Client: The target is the DUF2007 domain-containing protein from a Flavobacteriales bacterium: MGNWTLIFSAGSPHEAEMVRGRLEEHGINAVVMDQGSRLYPPLADVGVYVEPDHAVRAMHILRNSSEA

The starting antibody Fv, with heavy (HC) and light (LC) chains each numbered sequentially, is: VH: QVQLQESGPGLVKPSQTLSLTCSFSGFSFDADKSVIGWIRQPSGKGLEWLAHIRNNGYKRYNPSLKSRLTISKDTSKNQVSLKITSVTAADTAVYFCARHISGFPIIEDWGQGTLVTVSS VL: DIQMTQSTSSLSASVGDRVTITCRASQDISPNLSWYQQKPGKAVKLLIYYTSALQSGVPSRFSGSGSGTDYTLTISSLQQEDFATYFCLQHSGSPYTFGQGTKLEIK

Predicted starting complex, target first:
């Protein structure tokens, strides 16, 4: 419900779900917004969203474990 | 070691097309999920975001300028280009290219900027 | 478009001072605000993102705060190298928009 914010723009639905899974492993609820249709391939408009007060922590998790 | 460098014509006549190139190093545009965009700053004025392009080719434009802007990439040359058609004196500015933190909607790395003057 | 306003265009201060620079948005943008430092002849530098997160390599004397429409950048003890122009940027809505900048000058 609330005002969720974009924290990561994924190149595919698969990447977005991996990012969401990583955030949820750290206790951050995340939503993937798949804007895909046959007219708008999901390669560019798939975002991962978190609640606003989690944005900084989410970003640190994703940047600090970019390879882990 | 990310580096971005703008190049442009310096001087353009009104009604012509302005072409700008951002050459970059220290990352691979296709492998890095990078977003490169353009921002301009007219003399004595604030910064204005123009457009950006993702490594997969998806583009976003400032709606107020969209009809005149074309952004493109050439990954084999590590370059992103911007064209602005039908220029006027209002397009005189320092033009910057800039790169997002990979995957994030946050602009991180900037070039030093290149001045373009529109004058007859 | 979301308007970003930095009501102070120029601010004079001395080395060692605590300096606060403000930015106001025309609508709620929380937390989608970044701060940048611009010096003549140098590339623009990211300082703060998502309102309060410090960019790597930026000294801890820089901090950011705010929510809703009101945001601040604070320099806790001003250094000689901090004299520059400071801009805010919102990325909550398209197009991305910038504050007009606050020039921090030596007193």
């Amino acid at each position: 419900m609330g005002n969720w914010t974009l924290i990561f723009s994924a190149g595919s639905p698969h990447e977005a779900e991996m990012v969401r899974g990583r955030l949820e492993e750290h206790g951050i609820n995340a939503v993937v917004m798949d804007q895909g249709s046959r007219l708008y391939p999901p390669l560019a408009d798939v975002g991962v969203y978190v609640e606003p007060d989690h944005a900084v922590r989410a970003m640190h998790i994703l940047r600090n474990s970019s390879e882990a | 070691q990310v580096q971005l460098q703008e190049s442009g014509p310096g001087l353009v006549k009104p009604s012509q097309t302005l072409s700008l190139t951002c050459s970059f190093s220290g990352f691979s545009f296709d492998a890095d999920k990078s977003v490169i965009g353009w921002i301009r700053q007219p003399s004595g004025k604030g910064l204005e975001w123009l457009a950006h392009i993702r490594n997969n080719g998806y583009k976003r434009y400032n709606p107020s300028l969209k009809s005149r802007l074309t952004i493109s990439k050439d990954t084999s040359k590590n370059q992103v280009s911007l064209k602005i058609t039908s220029v006027t004196a209002a397009d005189t500015a320092v033009y910057f290219c800039a790169r997002h933190i990979s995957g994030f909607p946050i602009i991180e790395d900037w070039g030093q900027g290149t001045l373009v003057t529109v004058s007859s | 478009d979301i308007q970003m306003t930095q009501s102070t265009s120029s601010l004079s201060a001395s080395v060692g001072d605590r300096v606060t620079i403000t930015c106001r948005a025309s609508q709620d943008i929380s937390p989608n605000l970044s701060w940048y430092q611009q010096k003549p002849g140098k590339a623009v530098k990211l300082l703060i993102y998502y309102t309060s997160a410090l960019q790597s390599g930026v000294p801890s004397r820089f901090s950011g705060s705010g929510s809703g429409t009101d945001y601040t950048l604070t320099i806790s003890s001003l250094q000689q190298e901090d004299f520059a122009t400071y801009f805010c940027l919102q990325h909550s809505g398209s197009p991305y928009t910038f504050g007009q900048g606050t020039k921090l000058e030596i007193k």

Consultant: All structures and binding effects here are computed estimates, untested by experiment.

Client: In the model, does HC K33R tighten or loosen the complex?

Consultant: Neither; the modelled complex is about as tight. Arginine keeps this CDR-H1 position's salt bridge to target E15, though it loses lysine's packing there. Either positive side chain appears to serve.

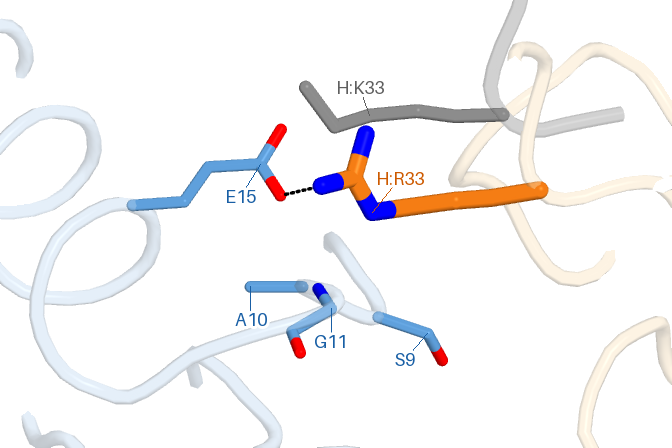
HC K33R near target S9, A10, G11 and E15, with the old side chain gray, the new one orange and target residues blue. These views use one predicted model apiece and draw its polar contacts as dashes; the text follows the consensus of the predictions, so the two can differ.

Client: What does HC R60E do to predicted affinity?

Consultant: Nothing meaningful. Neither residue at this CDR-H2 position holds a steady target contact in this design, which may explain why reversing the charge is tolerated.

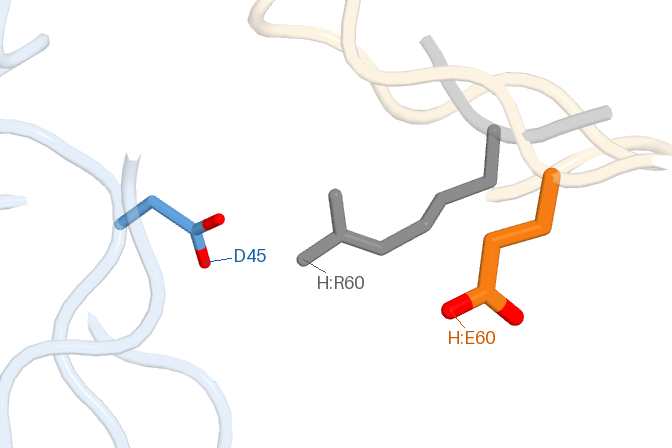
HC R60E with target D45.

Client: Do HC E108T and LC N32D together leave affinity intact?

Consultant: Yes, predicted affinity is intact. LC D32 preserves asparagine's hydrogen bond to target T5. Threonine gives up the salt bridge to target R63, and some CDR-H3 packing goes too. That bridge seems dispensable, unless the aspartate compensates.

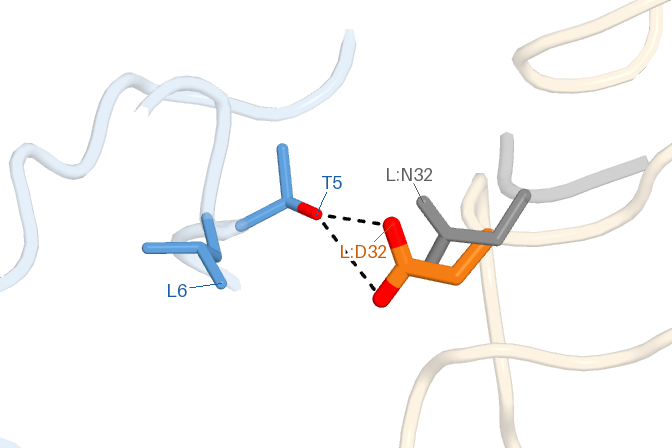
LC N32D beside target T5 and L6.

Client: How does predicted affinity change with LC Y49V and LC S52D?

Consultant: It holds steady. Valine retains the framework tyrosine's contact with target M59 but cannot hydrogen-bond to target R63, while LC position 52 only grazes target V56 either way. LC Q55 also loses its bond to R63, and HC I101 and I106 leave M59, without evident cost.

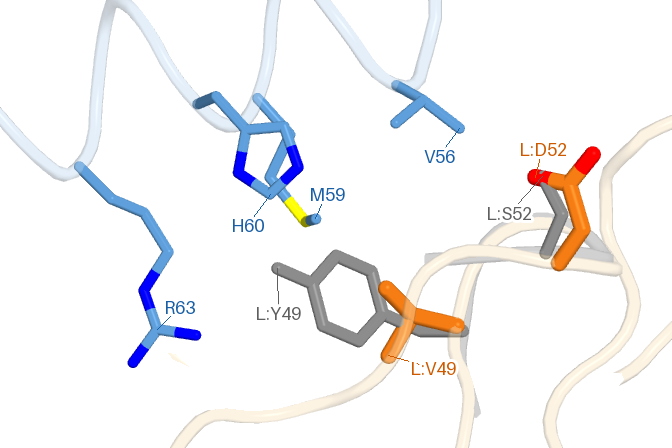
LC Y49V and S52D with target V56, M59, H60 and R63.

Client: Does the HC I101Y candidate bind more tightly than the parent?

Consultant: No, predicted binding is essentially unchanged. This CDR-H3 isoleucine rests against target M59 and R63, whereas tyrosine merely brushes target R63, S66 and E67. Close packing here appears optional.

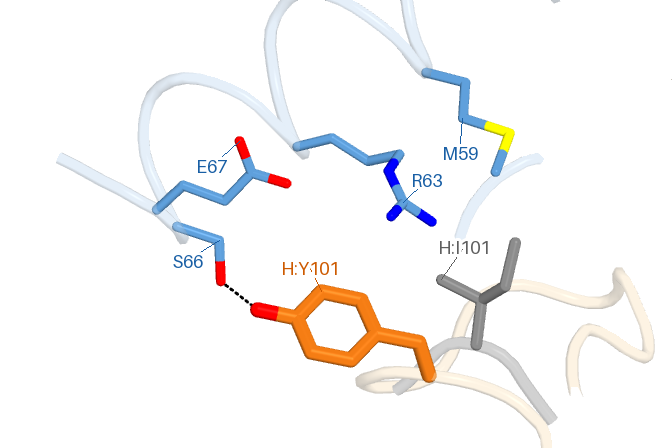
HC I101Y with target M59, R63, S66 and E67.

Client: Does LC Y49H tighten or loosen the modelled complex?

Consultant: Neither. Like valine, histidine stays against target M59 and drops the hydrogen bond to target R63, again suggesting that bond contributes little.

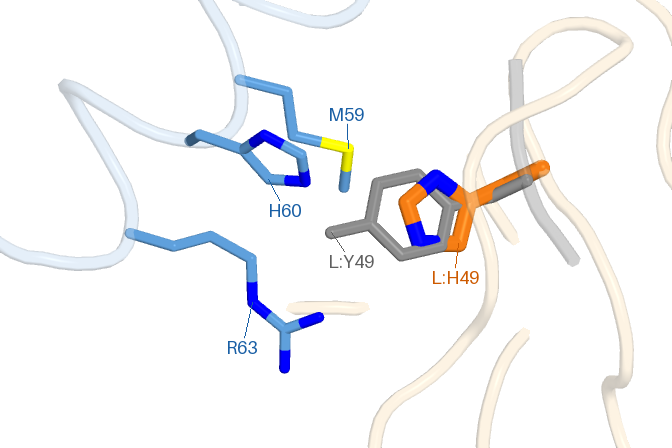
LC Y49H near target M59, H60 and R63.

Client: What does HC P105Y do to affinity?

Consultant: It lowers predicted affinity. Proline lies against target strand residue L6 and restricts the CDR-H3 backbone. With tyrosine, the binder has no reliable modelled placement, so extra bulk or lost rigidity are only possible explanations.

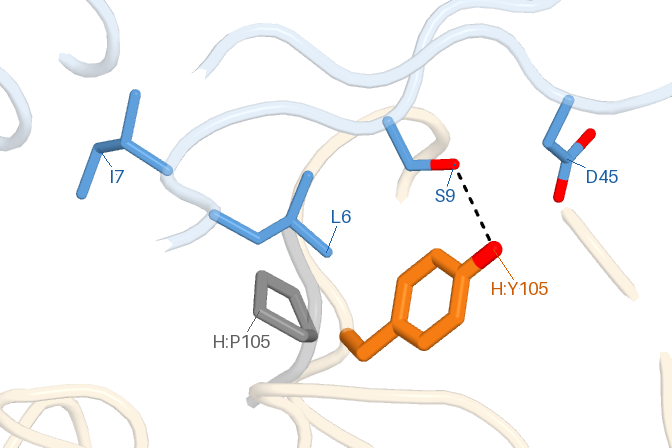
HC P105Y with target L6, I7, S9 and D45.

Client: Does affinity survive HC R54D combined with HC G103L?

Consultant: No, predicted affinity drops. In the parent, both positions hydrogen-bond to the backbone of target S9, glycine through its own backbone. The candidate's binding geometry is uncertain. Aspartate lacks arginine's reach and donor groups, and leucine may crowd the strand, but their effects cannot be separated.

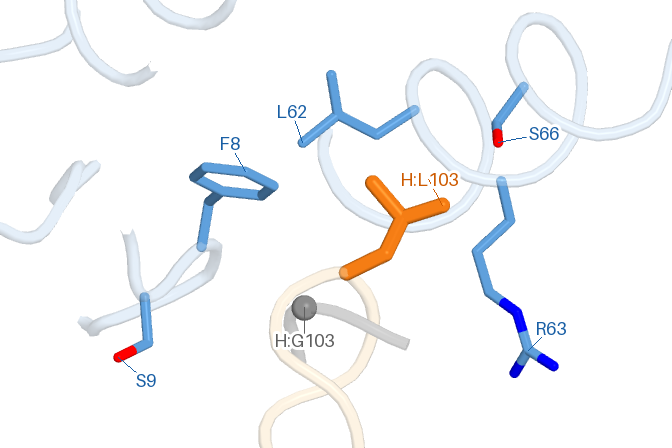
HC G103L amid target F8, S9, L62, R63 and S66.

Client: Describe the change in predicted affinity from HC I106N.

Consultant: It falls sharply. Isoleucine meets target M59, a hydrophobic helix residue, and the asparagine candidate has no dependable docked structure. A polar amide probably suits this spot poorly, or unsettles CDR-H3.

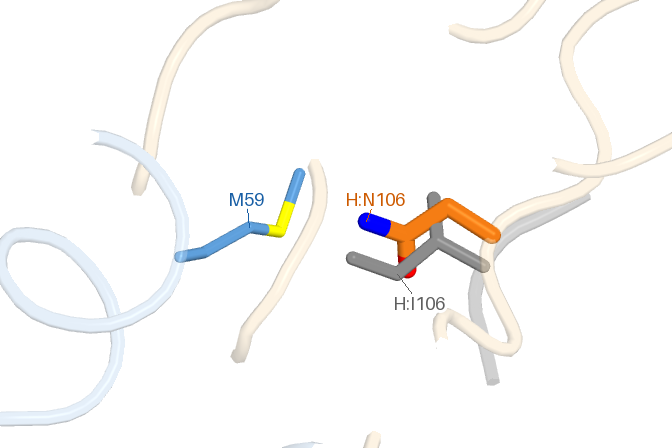
HC I106N beside target M59.

Client: With LC N32E and LC A53G, is binding tighter than the parent's?

Consultant: Yes, it is predicted to be much tighter, and this candidate becomes the parent. In CDR-L1, glutamate trades a hydrogen bond to target T5 for packing against it. In CDR-L2, glycine nearly gives up alanine's contact with target V56, and LC Y50 gains contact with T5. The light chain may settle better against the strand, but these small shifts hardly explain so large a gain, and neither substitution can be credited alone.

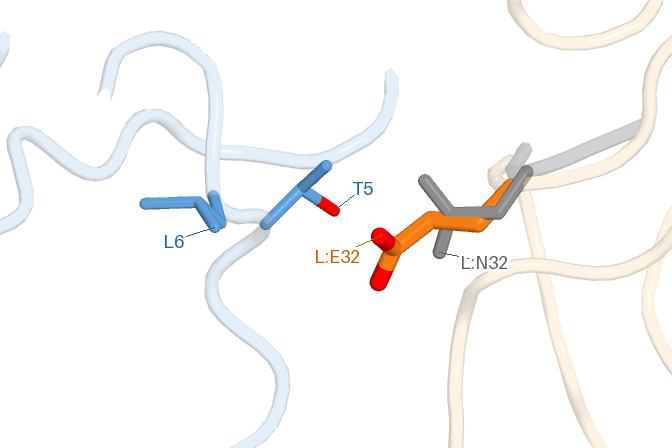
LC N32E beside target T5 and L6.

Client: In the model, does HC G103D tighten or loosen the complex?

Consultant: It loosens the modelled complex greatly. The backbone hydrogen bond to target S9 survives and aspartate adds contact with target F8, but HC F104 loses target I7. A charge beside hydrophobic F8 may be costly. Considering the leucine candidate too, any side chain here may disturb the loop's fit.

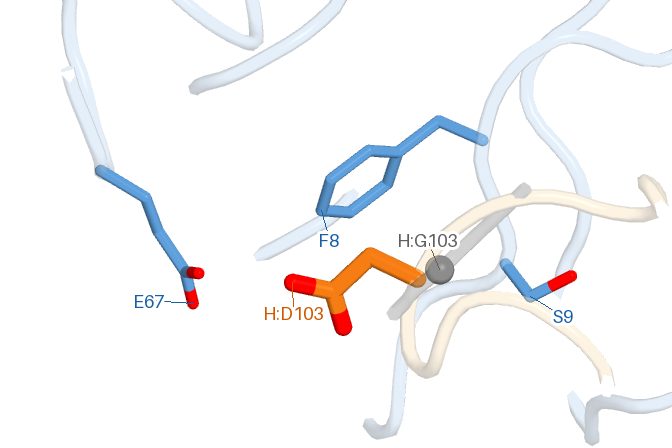
HC G103D with target F8, S9 and E67.

Client: What does HC F104Y do to predicted affinity?

Consultant: It lowers it. Phenylalanine nestles among target I7, F8, M59, L62 and R63, between strand and helix. Tyrosine loses I7 and R63, while HC I101 and P105 also lose contacts. The added hydroxyl seems to fit poorly in this largely nonpolar pocket.

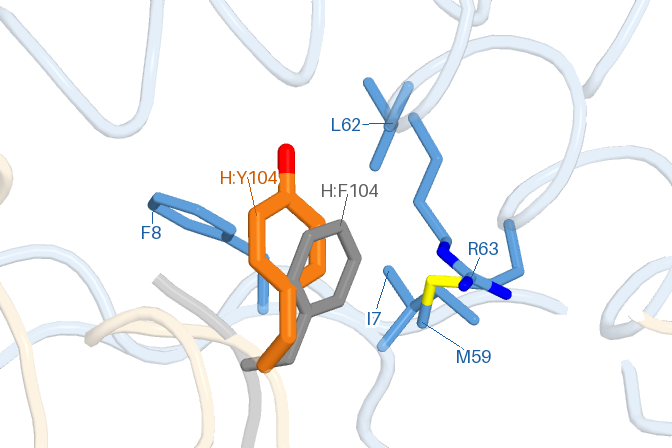
HC F104Y among target I7, F8, M59, L62 and R63.

Client: Does LC S94G leave affinity intact?

Consultant: Predicted affinity actually increases, making this the new parent. The CDR-L3 serine has no steady target contact, and glycine only skims target Y40. However, HC W49 now meets Y40, HC V35 meets target L43 and HC K33 meets target F8, although HC R54 loses a salt bridge to target D45. Removing the side chain may let the target's loop lie closer to the heavy chain.

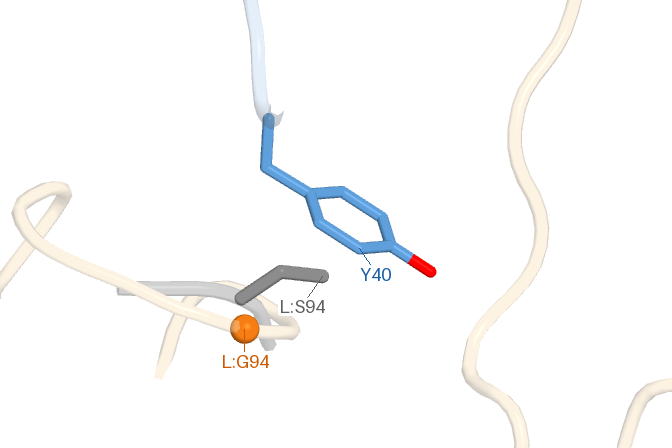
LC S94G near target Y40.

Client: How does predicted affinity respond to LC Y96L?

Consultant: It holds steady. Leucine loses this CDR-L3 tyrosine's contact with target P41, which therefore appears expendable.

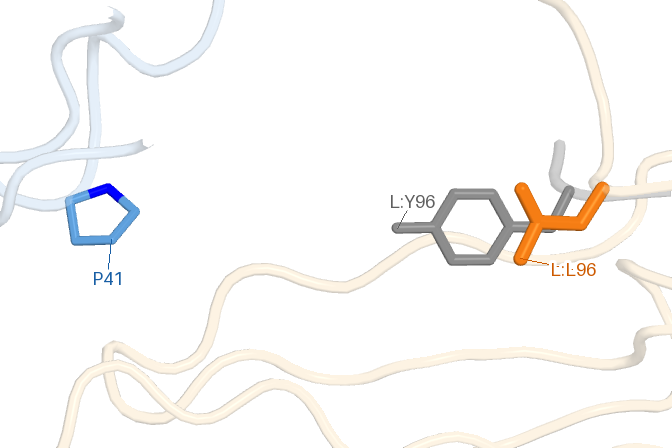
LC Y96L near target P41.

Client: Does HC V35A bind more tightly than the parent?

Consultant: No, predicted binding is weaker. The CDR-H1 valine sits against target L43, which alanine scarcely reaches. HC K33 also loses target F8, HC H52 loses target P41, and HC R54 loses its bond to the L43 backbone. Valine's bulk plausibly helps seat that loop.

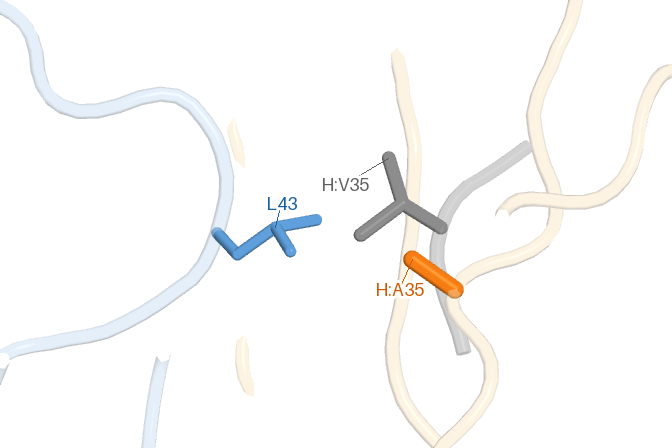
HC V35A beside target L43.

Client: Do HC R54Y and HC R60S together tighten or loosen the modelled complex?

Consultant: They loosen it. HC R54 hydrogen-bonds to the backbone of target S9 and L43. HC R60, unengaged at the start, now bonds to the backbone of target S37 and L39 and lies along that loop. Neither replacement keeps a steady contact, and HC K33, V35 and W49 lose packing too. Either loss could be responsible, since the earlier tolerance of HC R60E comes from a different parent.

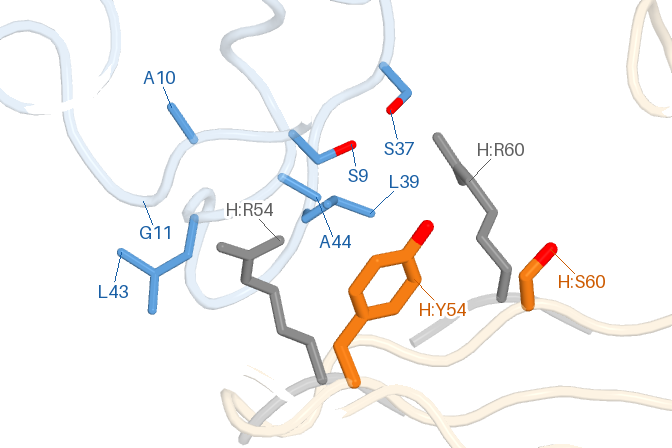
HC R54Y and R60S with target S9, A10, G11, S37, L39, L43 and A44.

Client: Which design is best overall?

Consultant: The one carrying LC N32E, A53G and S94G, predicted to bind far better than the start, with a confidently modelled interface: VH: QVQLQESGPGLVKPSQTLSLTCSFSGFSFDADKSVIGWIRQPSGKGLEWLAHIRNNGYKRYNPSLKSRLTISKDTSKNQVSLKITSVTAADTAVYFCARHISGFPIIEDWGQGTLVTVSS VL: DIQMTQSTSSLSASVGDRVTITCRASQDISPELSWYQQKPGKAVKLLIYYTSGLQSGVPSRFSGSGSGTDYTLTISSLQQEDFATYFCLQHSGGPYTFGQGTKLEIK

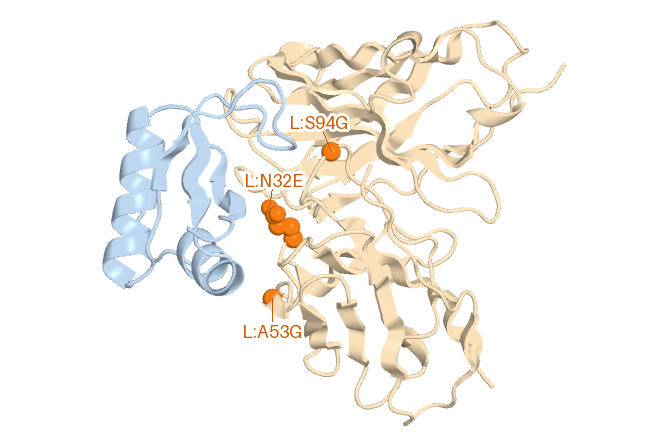
The final complex, with the target pale blue, the binder pale orange and side chains differing from the start as orange spheres.

Client: What does this target want from a binder?

Consultant: The predictions favor a compact, nonpolar CDR-H3 against the target's strand and helix: HC G103 pairing with the S9 backbone, F104 filling the pocket, P105 against L6 and I106 against M59. At the target's loop, they favor HC V35 against L43, glycine at LC 94, and keeping HC R54 and R60 as long donors to its backbone, though those arginines' separate contributions are unresolved. They also favor LC E32, beside target T5, together with LC G53.

HC 33 accepts either lysine or arginine opposite target E15, and HC 101, LC 49, LC 96 and the polar contacts to target R63 appear forgiving. The predictions argue against a side chain at HC 103, added polarity at HC 104 or 106, a bulky ring at HC 105 and a smaller residue at HC 35.